# Shaping a nanobody around a leucine on uL30m

A leucine on a helix of uL30m, a protein of the large mitochondrial ribosomal subunit in budding yeasts, lies in the middle of this binding site. Charged and polar residues surround it, some on the same helix and others on nearby strands and loops. The binder is a 118-residue nanobody, numbered sequentially rather than by an antibody scheme.

The target: MWYRVTQVRSTIGLPKKLRNTALAMGLKKRGNVVYQKVNAANAGQILTLKELVDVQLVDQALTREEERLLRRNPKGYSVEASA

The starting nanobody: QVQLQESGGGLVQAGGSLRLSCAGSGRTGGLSRMAWFRQAPGKEREFVSSIGLGDGSAVYRDSVKGRFTIARDNAANAVYLQMNSLKPEDTAVYYCAAYDPLRHQIYWGQGTQVTVSS

All structures and binding outcomes here come from a model, and none has been measured. Each mutant is built on the current lead, the best design so far, and compared with it. Mutations are always in the binder.

## CDR loops and the target's strands

The first mutant changes glycine 56 to glutamate and glutamine 105 to leucine. Gly56, in CDR2, grazes the target's Ala81, while Gln105, in CDR3, rests against the target's Gln56. Predicted binding is on par with the starting design, which remains the lead. The glutamate finds no lasting partner, and the leucine simply takes over the glutamine's contact.

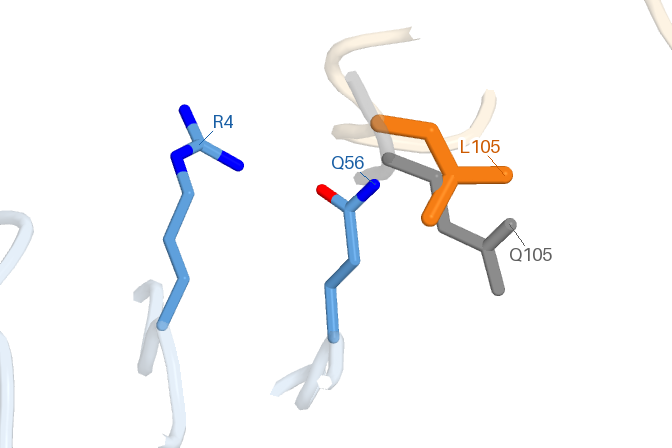
Glutamine 105 to leucine near the target's Arg4 and Gln56, with the old side chain gray, the new one orange and target residues blue. Here and below, any dashes link polar atoms that lie close in one sampled model; the text counts only contacts that most of the models share.

Next come histidine 104 to asparagine and glutamine 105 to arginine. His104 lies against the target's Thr6, Val8 and Asp54 and hydrogen-bonds through its backbone to Arg4; Gln105 leans on the target's Gln56. Grafting this pair onto the lead improves its predicted grip, and both mutations carry forward. Asn104 keeps the backbone bond and adds hydrogen bonds to Arg4, Thr6 and Asp54, while Arg105 forms a salt bridge with Asp54. These polar strands seem to reward matching polar groups, though either mutation could be responsible.

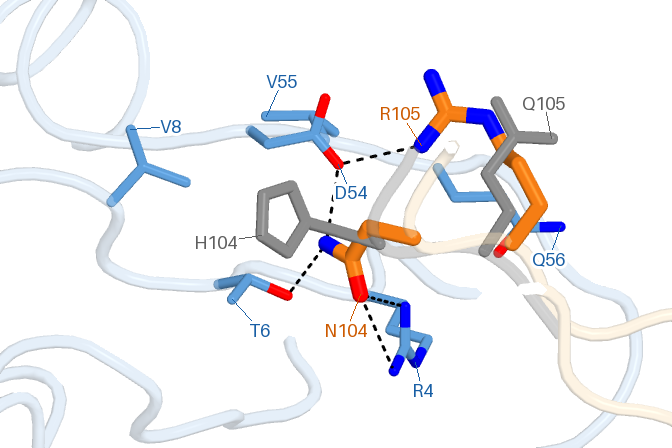
Histidine 104 to asparagine and glutamine 105 to arginine beside the target's Arg4, Thr6, Asp54 and Gln56.

Alanine 58 to asparagine is paired with asparagine 104 to serine. Ala58, in CDR2, brushes the target's Val79, and Asn104 makes the bonds just described. As far as predicted binding goes, the pair is highly detrimental. Asn58 makes no stable contact. Ser104 still bonds to Thr6 but loses the side-chain bonds to Arg4 and Asp54, perhaps because it is too short. A framework salt bridge, from the binder's Arg45 to the target's Glu66, also disappears.

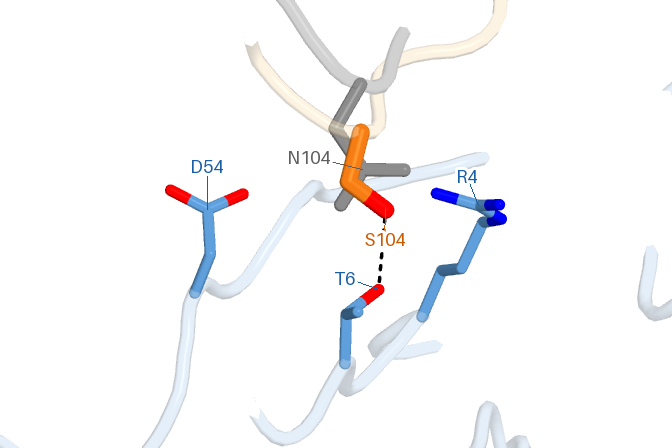
Asparagine 104 to serine by the target's Arg4, Thr6 and Asp54.

Elsewhere in CDR3, proline 101 to glutamine alters a residue with no regular target contact. The glutamine form is predicted to grip more tightly and becomes the current lead. Gln101 has no steady partner either, so the contacts don't explain the gain.

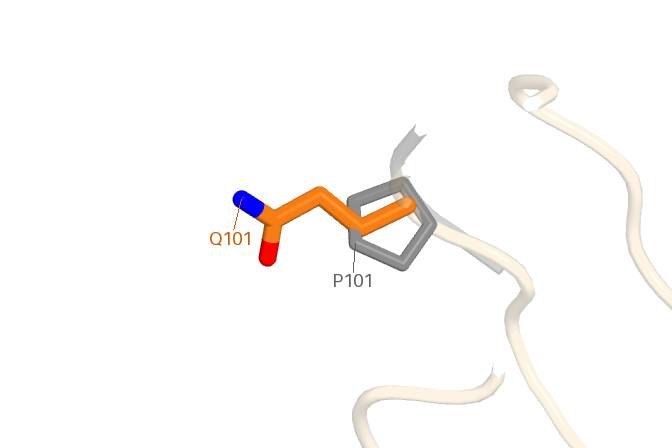
Proline 101 to glutamine, with no target residue close enough to draw.

## Between the helix and the strands

Another mutant combines alanine 35 to glutamine with arginine 105 to tyrosine. Ala35, in CDR1, only just reaches the target's central leucine, Leu70; Arg105 pairs with the target's Asp54. The modelled complex binds far less tightly than the current lead. The binder shifts, Gln35 presses against the target's Leu69 and Leu70, and Tyr105 touches Gln56 but cannot form the salt bridge. The lost charge pair and a polar amide against leucines are both plausible costs.

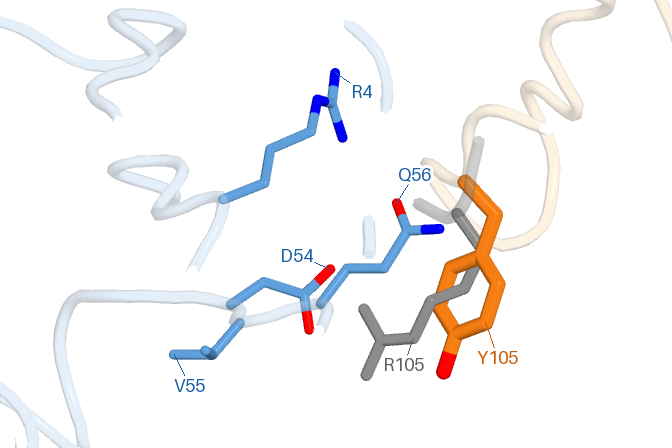
Arginine 105 to tyrosine near the target's Asp54 and Gln56.

Tyrosine 99 to phenylalanine comes with isoleucine 106 to valine, both in CDR3. Tyr99 covers the target's Leu70 and Arg71. Ile106 touches the target's Arg4 and Leu70, and its backbone bonds to Gln56. With both mutations, predicted binding holds steady, and the lead stays. Those contacts all survive, suggesting that the tyrosine's hydroxyl and the isoleucine's extra carbon are dispensable.

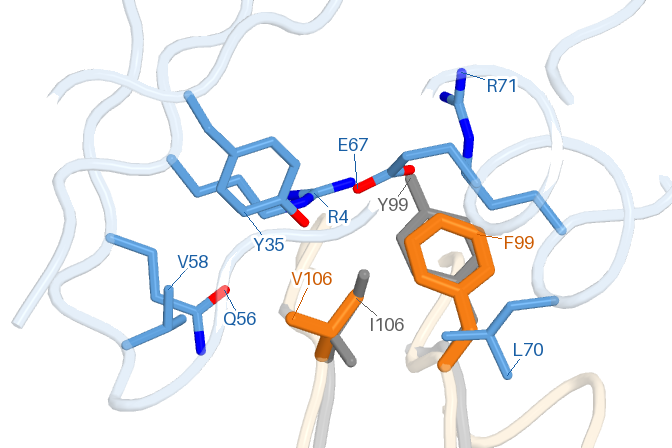
Tyrosine 99 to phenylalanine and isoleucine 106 to valine among the target's Arg4, Gln56, Leu70 and Arg71.

## CDR2 and the target's tail

Serine 57 to threonine enlarges a residue that skims the target's Asn73. Computed binding afterward matches the current lead's, so the serine stays. Thr57 sits more fully against Asn73, the binder shifts, and nearby CDR2 backbone bonds to the target's Glu80 and Ser82. Extra contacts along this tail bring no evident benefit.

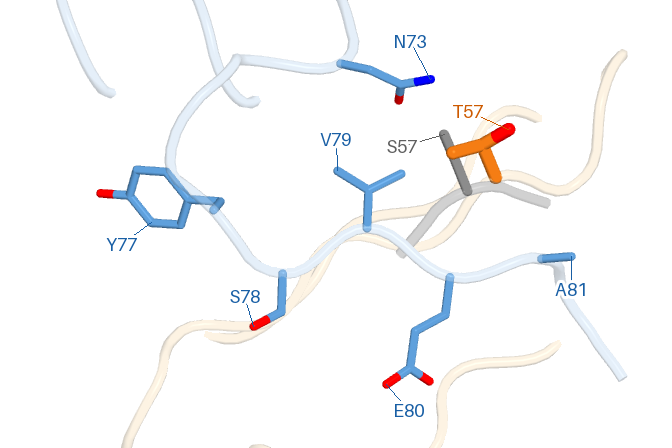
Serine 57 to threonine near the target's Asn73 and the stretch from Tyr77 to Ala81.

## Along CDR3

Asparagine 104 to aspartate and isoleucine 106 to aspartate replace the hydrogen-bonding partner of the target's Arg4, Thr6 and Asp54 and a hydrophobic neighbor of its Leu70. Grafting them onto the lead greatly loosens the predicted grip. The model cannot place this binder reliably, so any reason is tentative: Asp104 may repel Asp54, and Asp106 would bring a charge into a greasy spot.

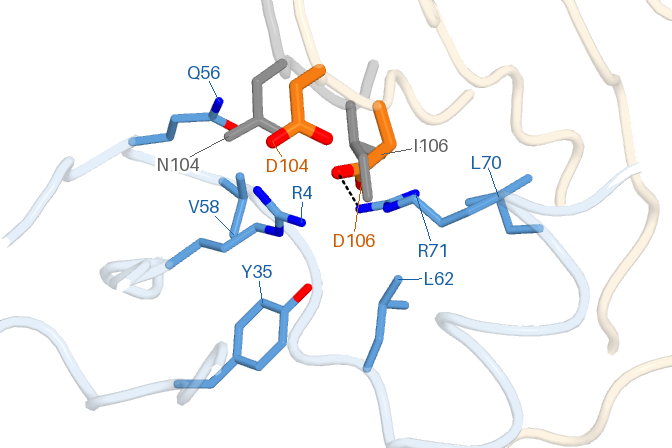
Aspartate mutations at 104 and 106, with the target's Arg4, Gln56, Leu62 and Leu70.

Alanine 98 to proline accompanies tyrosine 99 to arginine. Ala98 has no consistent target contact, while Tyr99 lies across the target's Leu70 and Arg71. For predicted binding, the combination is very harmful, and no trustworthy arrangement emerges. Proline may distort the loop, and arginine would trade an aromatic ring for a positive charge beside Arg71.

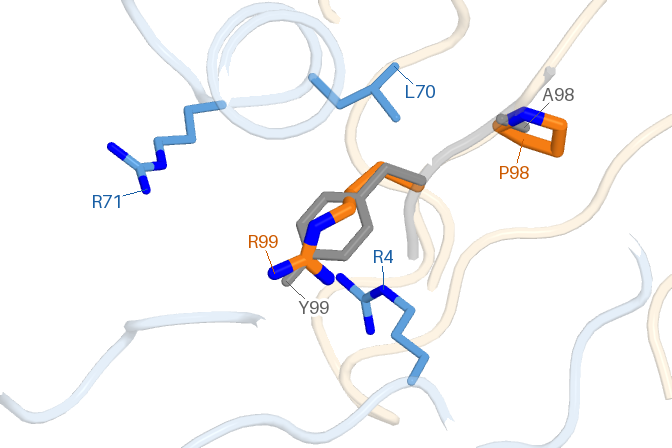
Alanine 98 to proline and tyrosine 99 to arginine near the target's Arg4, Leu70 and Arg71.

Tyrosine 99 to proline and arginine 105 to tyrosine change the residues facing the target's Leu70 and Asp54, respectively. This form is expected to grip far less tightly, and its position on the target is uncertain. Removing both the ring and the salt bridge probably weakens CDR3's hold on helix and strand at once.

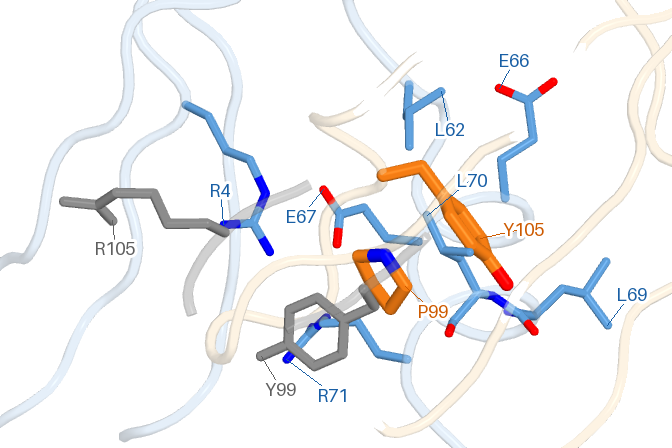
Tyrosine 99 to proline and arginine 105 to tyrosine, laid onto the lead's pose, with the target's Arg4, Leu70 and Arg71.

## Around Leu70 and Arg72

Serine 50 to aspartate is joined by alanine 97 to leucine. Ser50, in CDR2, hydrogen-bonds to the backbone of the target's Leu69, and Ala97, in CDR3, touches its Leu70. The complex is predicted to bind more tightly, making this the current lead. In a shifted pose, Asp50 forms a salt bridge with the target's Arg72, and Leu97 spans its Leu62 and Leu70. The acid may also offset the binder's Arg33, now close to Arg72. Charge pairing and fuller hydrophobic packing could each contribute.

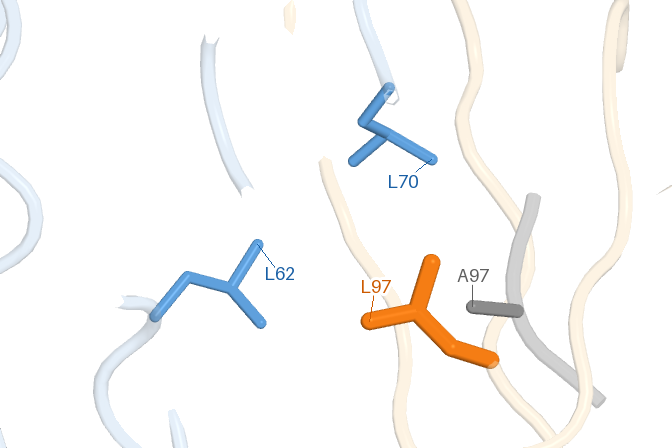
Alanine 97 to leucine against the target's Leu62 and Leu70.

Then come arginine 33 to leucine and leucine 97 to asparagine. Arg33, in CDR1, lies along the target's Leu70 and Arg72 and bonds to their backbones; Leu97 contacts its Leu62 and Leu70. With these mutations, predicted binding weakens sharply, and the model finds no dependable placement. Leucine cannot supply arginine's hydrogen bonds, and asparagine is probably a poor partner for the two leucines.

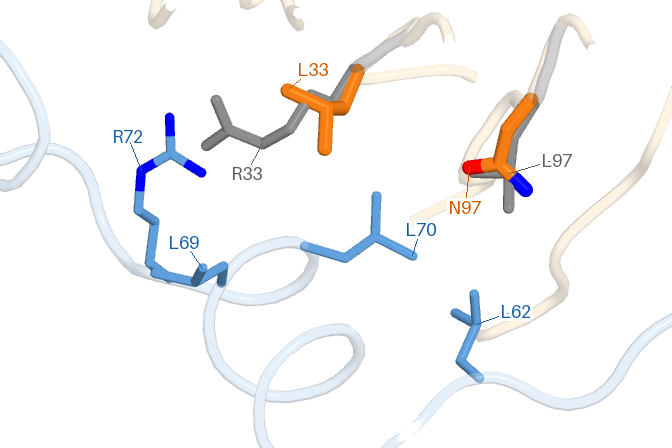
Arginine 33 to leucine and leucine 97 to asparagine, laid onto the lead's pose, near the target's Leu62, Leu70 and Arg72.

## The strands and the helix's end

Asparagine 104 to glutamine lengthens by one carbon a side chain that, in this lead, bonds to the target's Arg4 and Thr6. Modelled binding is far worse than the current lead's. Only the backbone bond to Arg4 remains. With the amide chemistry unchanged, this isolated mutation suggests that precise reach matters.

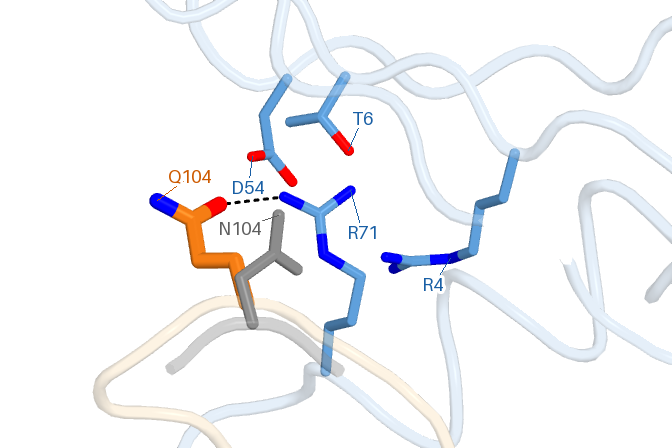
Asparagine 104 to glutamine near the target's Arg4, Thr6 and Asp54.

Arginine 105 to tyrosine returns, now with tyrosine 107 to alanine. Arg105 pairs with the target's Asp54, and Tyr107 lightly touches its Gln56. Grafting these onto the lead severely loosens the predicted grip, leaving no credible binding position. The missing salt bridge is a suspect, but Tyr105 never appears without another mutation.

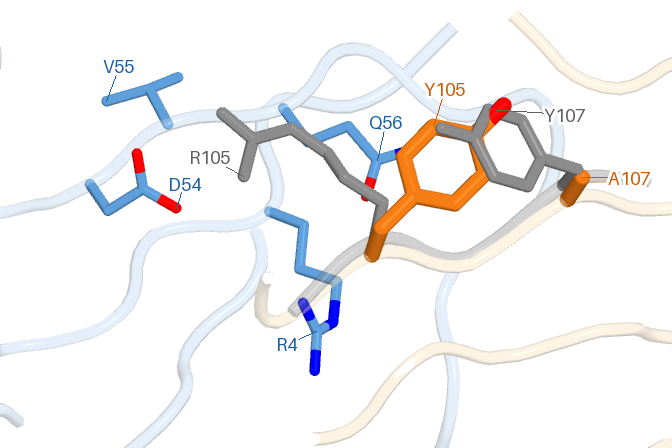
Arginine 105 to tyrosine and tyrosine 107 to alanine by the target's Asp54 and Gln56.

Aspartate 50 to tryptophan is combined with isoleucine 106 to glutamine. Asp50 pairs with the target's Arg72, and Ile106 now nestles against its Arg4, Val58 and Leu62. In terms of predicted binding, the pair is strongly detrimental. Trp50 meets the target's Leu69 and Pro74, and Gln106 adds a bond to its Tyr35. However, the binder shifts, losing the Arg72 salt bridge and Asn104's backbone bond to Arg4, which likely outweighs those additions.

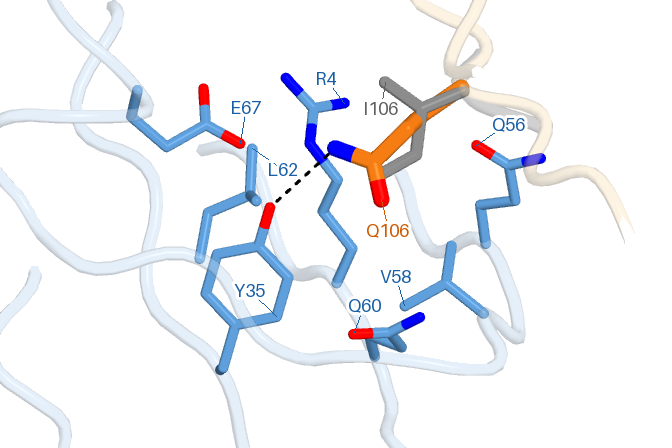
Isoleucine 106 to glutamine among the target's Arg4, Tyr35, Val58 and Leu62.

Aspartate 50 to serine and asparagine 104 to histidine restore starting residues in place of partners for the target's Arg72, Arg4 and Thr6. This form is predicted to grip far less tightly. Ser50 only grazes the target's Leu69, and His104 lies against Thr6, Val8 and Asp54 without side-chain hydrogen bonds. The binder's Trp108 also leaves the target's Gln60. Leu97 and Arg105 apparently cannot make up for these losses.

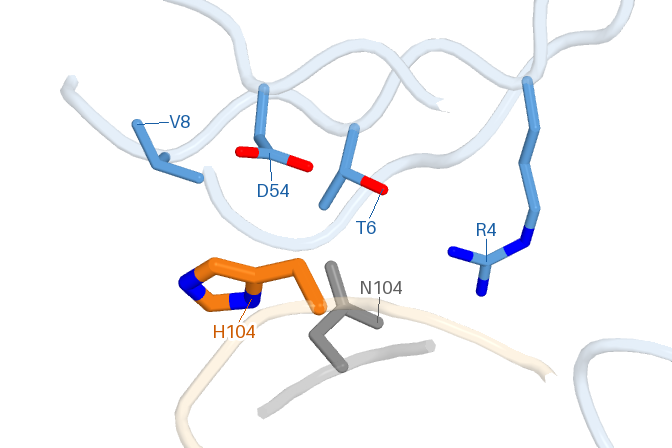
Asparagine 104 to histidine beside the target's Arg4, Thr6, Val8 and Asp54.

## What this target wants

The best design carries Asp50, Leu97, Gln101, Asn104 and Arg105. It has a confidently modelled interface and is predicted to bind far better than the start.

Its sequence: QVQLQESGGGLVQAGGSLRLSCAGSGRTGGLSRMAWFRQAPGKEREFVSDIGLGDGSAVYRDSVKGRFTIARDNAANAVYLQMNSLKPEDTAVYYCLAYDQLRNRIYWGQGTQVTVSS

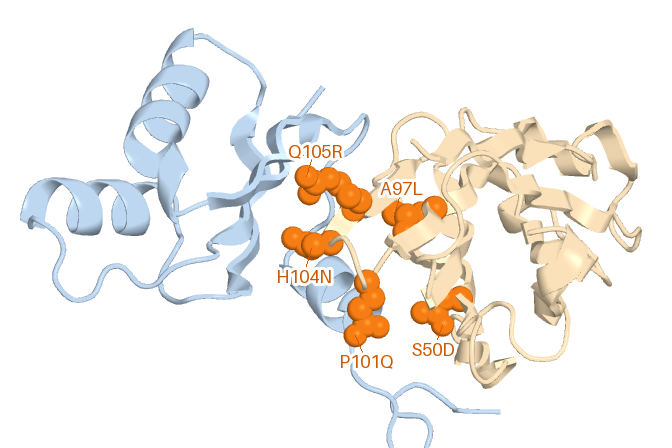
The whole final complex, with the target pale blue, the binder pale orange and side chains that differ from the start as orange spheres.

The predictions favor hydrophobic cover for the target's Leu62 and Leu70: leucine at binder position 97, an aromatic ring at 99, and isoleucine, or probably valine, at 106. Around that core they favor well-placed polar groups, with Asn104 facing the target's Arg4 and Thr6, Arg105 pairing with its Asp54, and Asp50 with its Arg72. Gln101 is favored for reasons the contacts don't reveal. The binder's Arg33 bonds to the target's backbone, while framework residues Phe37, Arg45 and Trp108 hold the target from Gln60 to Glu66.

The predictions argue against resizing Asn104, giving up the salt bridges, and putting polar groups or prolines into the core, though only the first is tested in isolation. Adding contacts along the target's tail appears to offer little.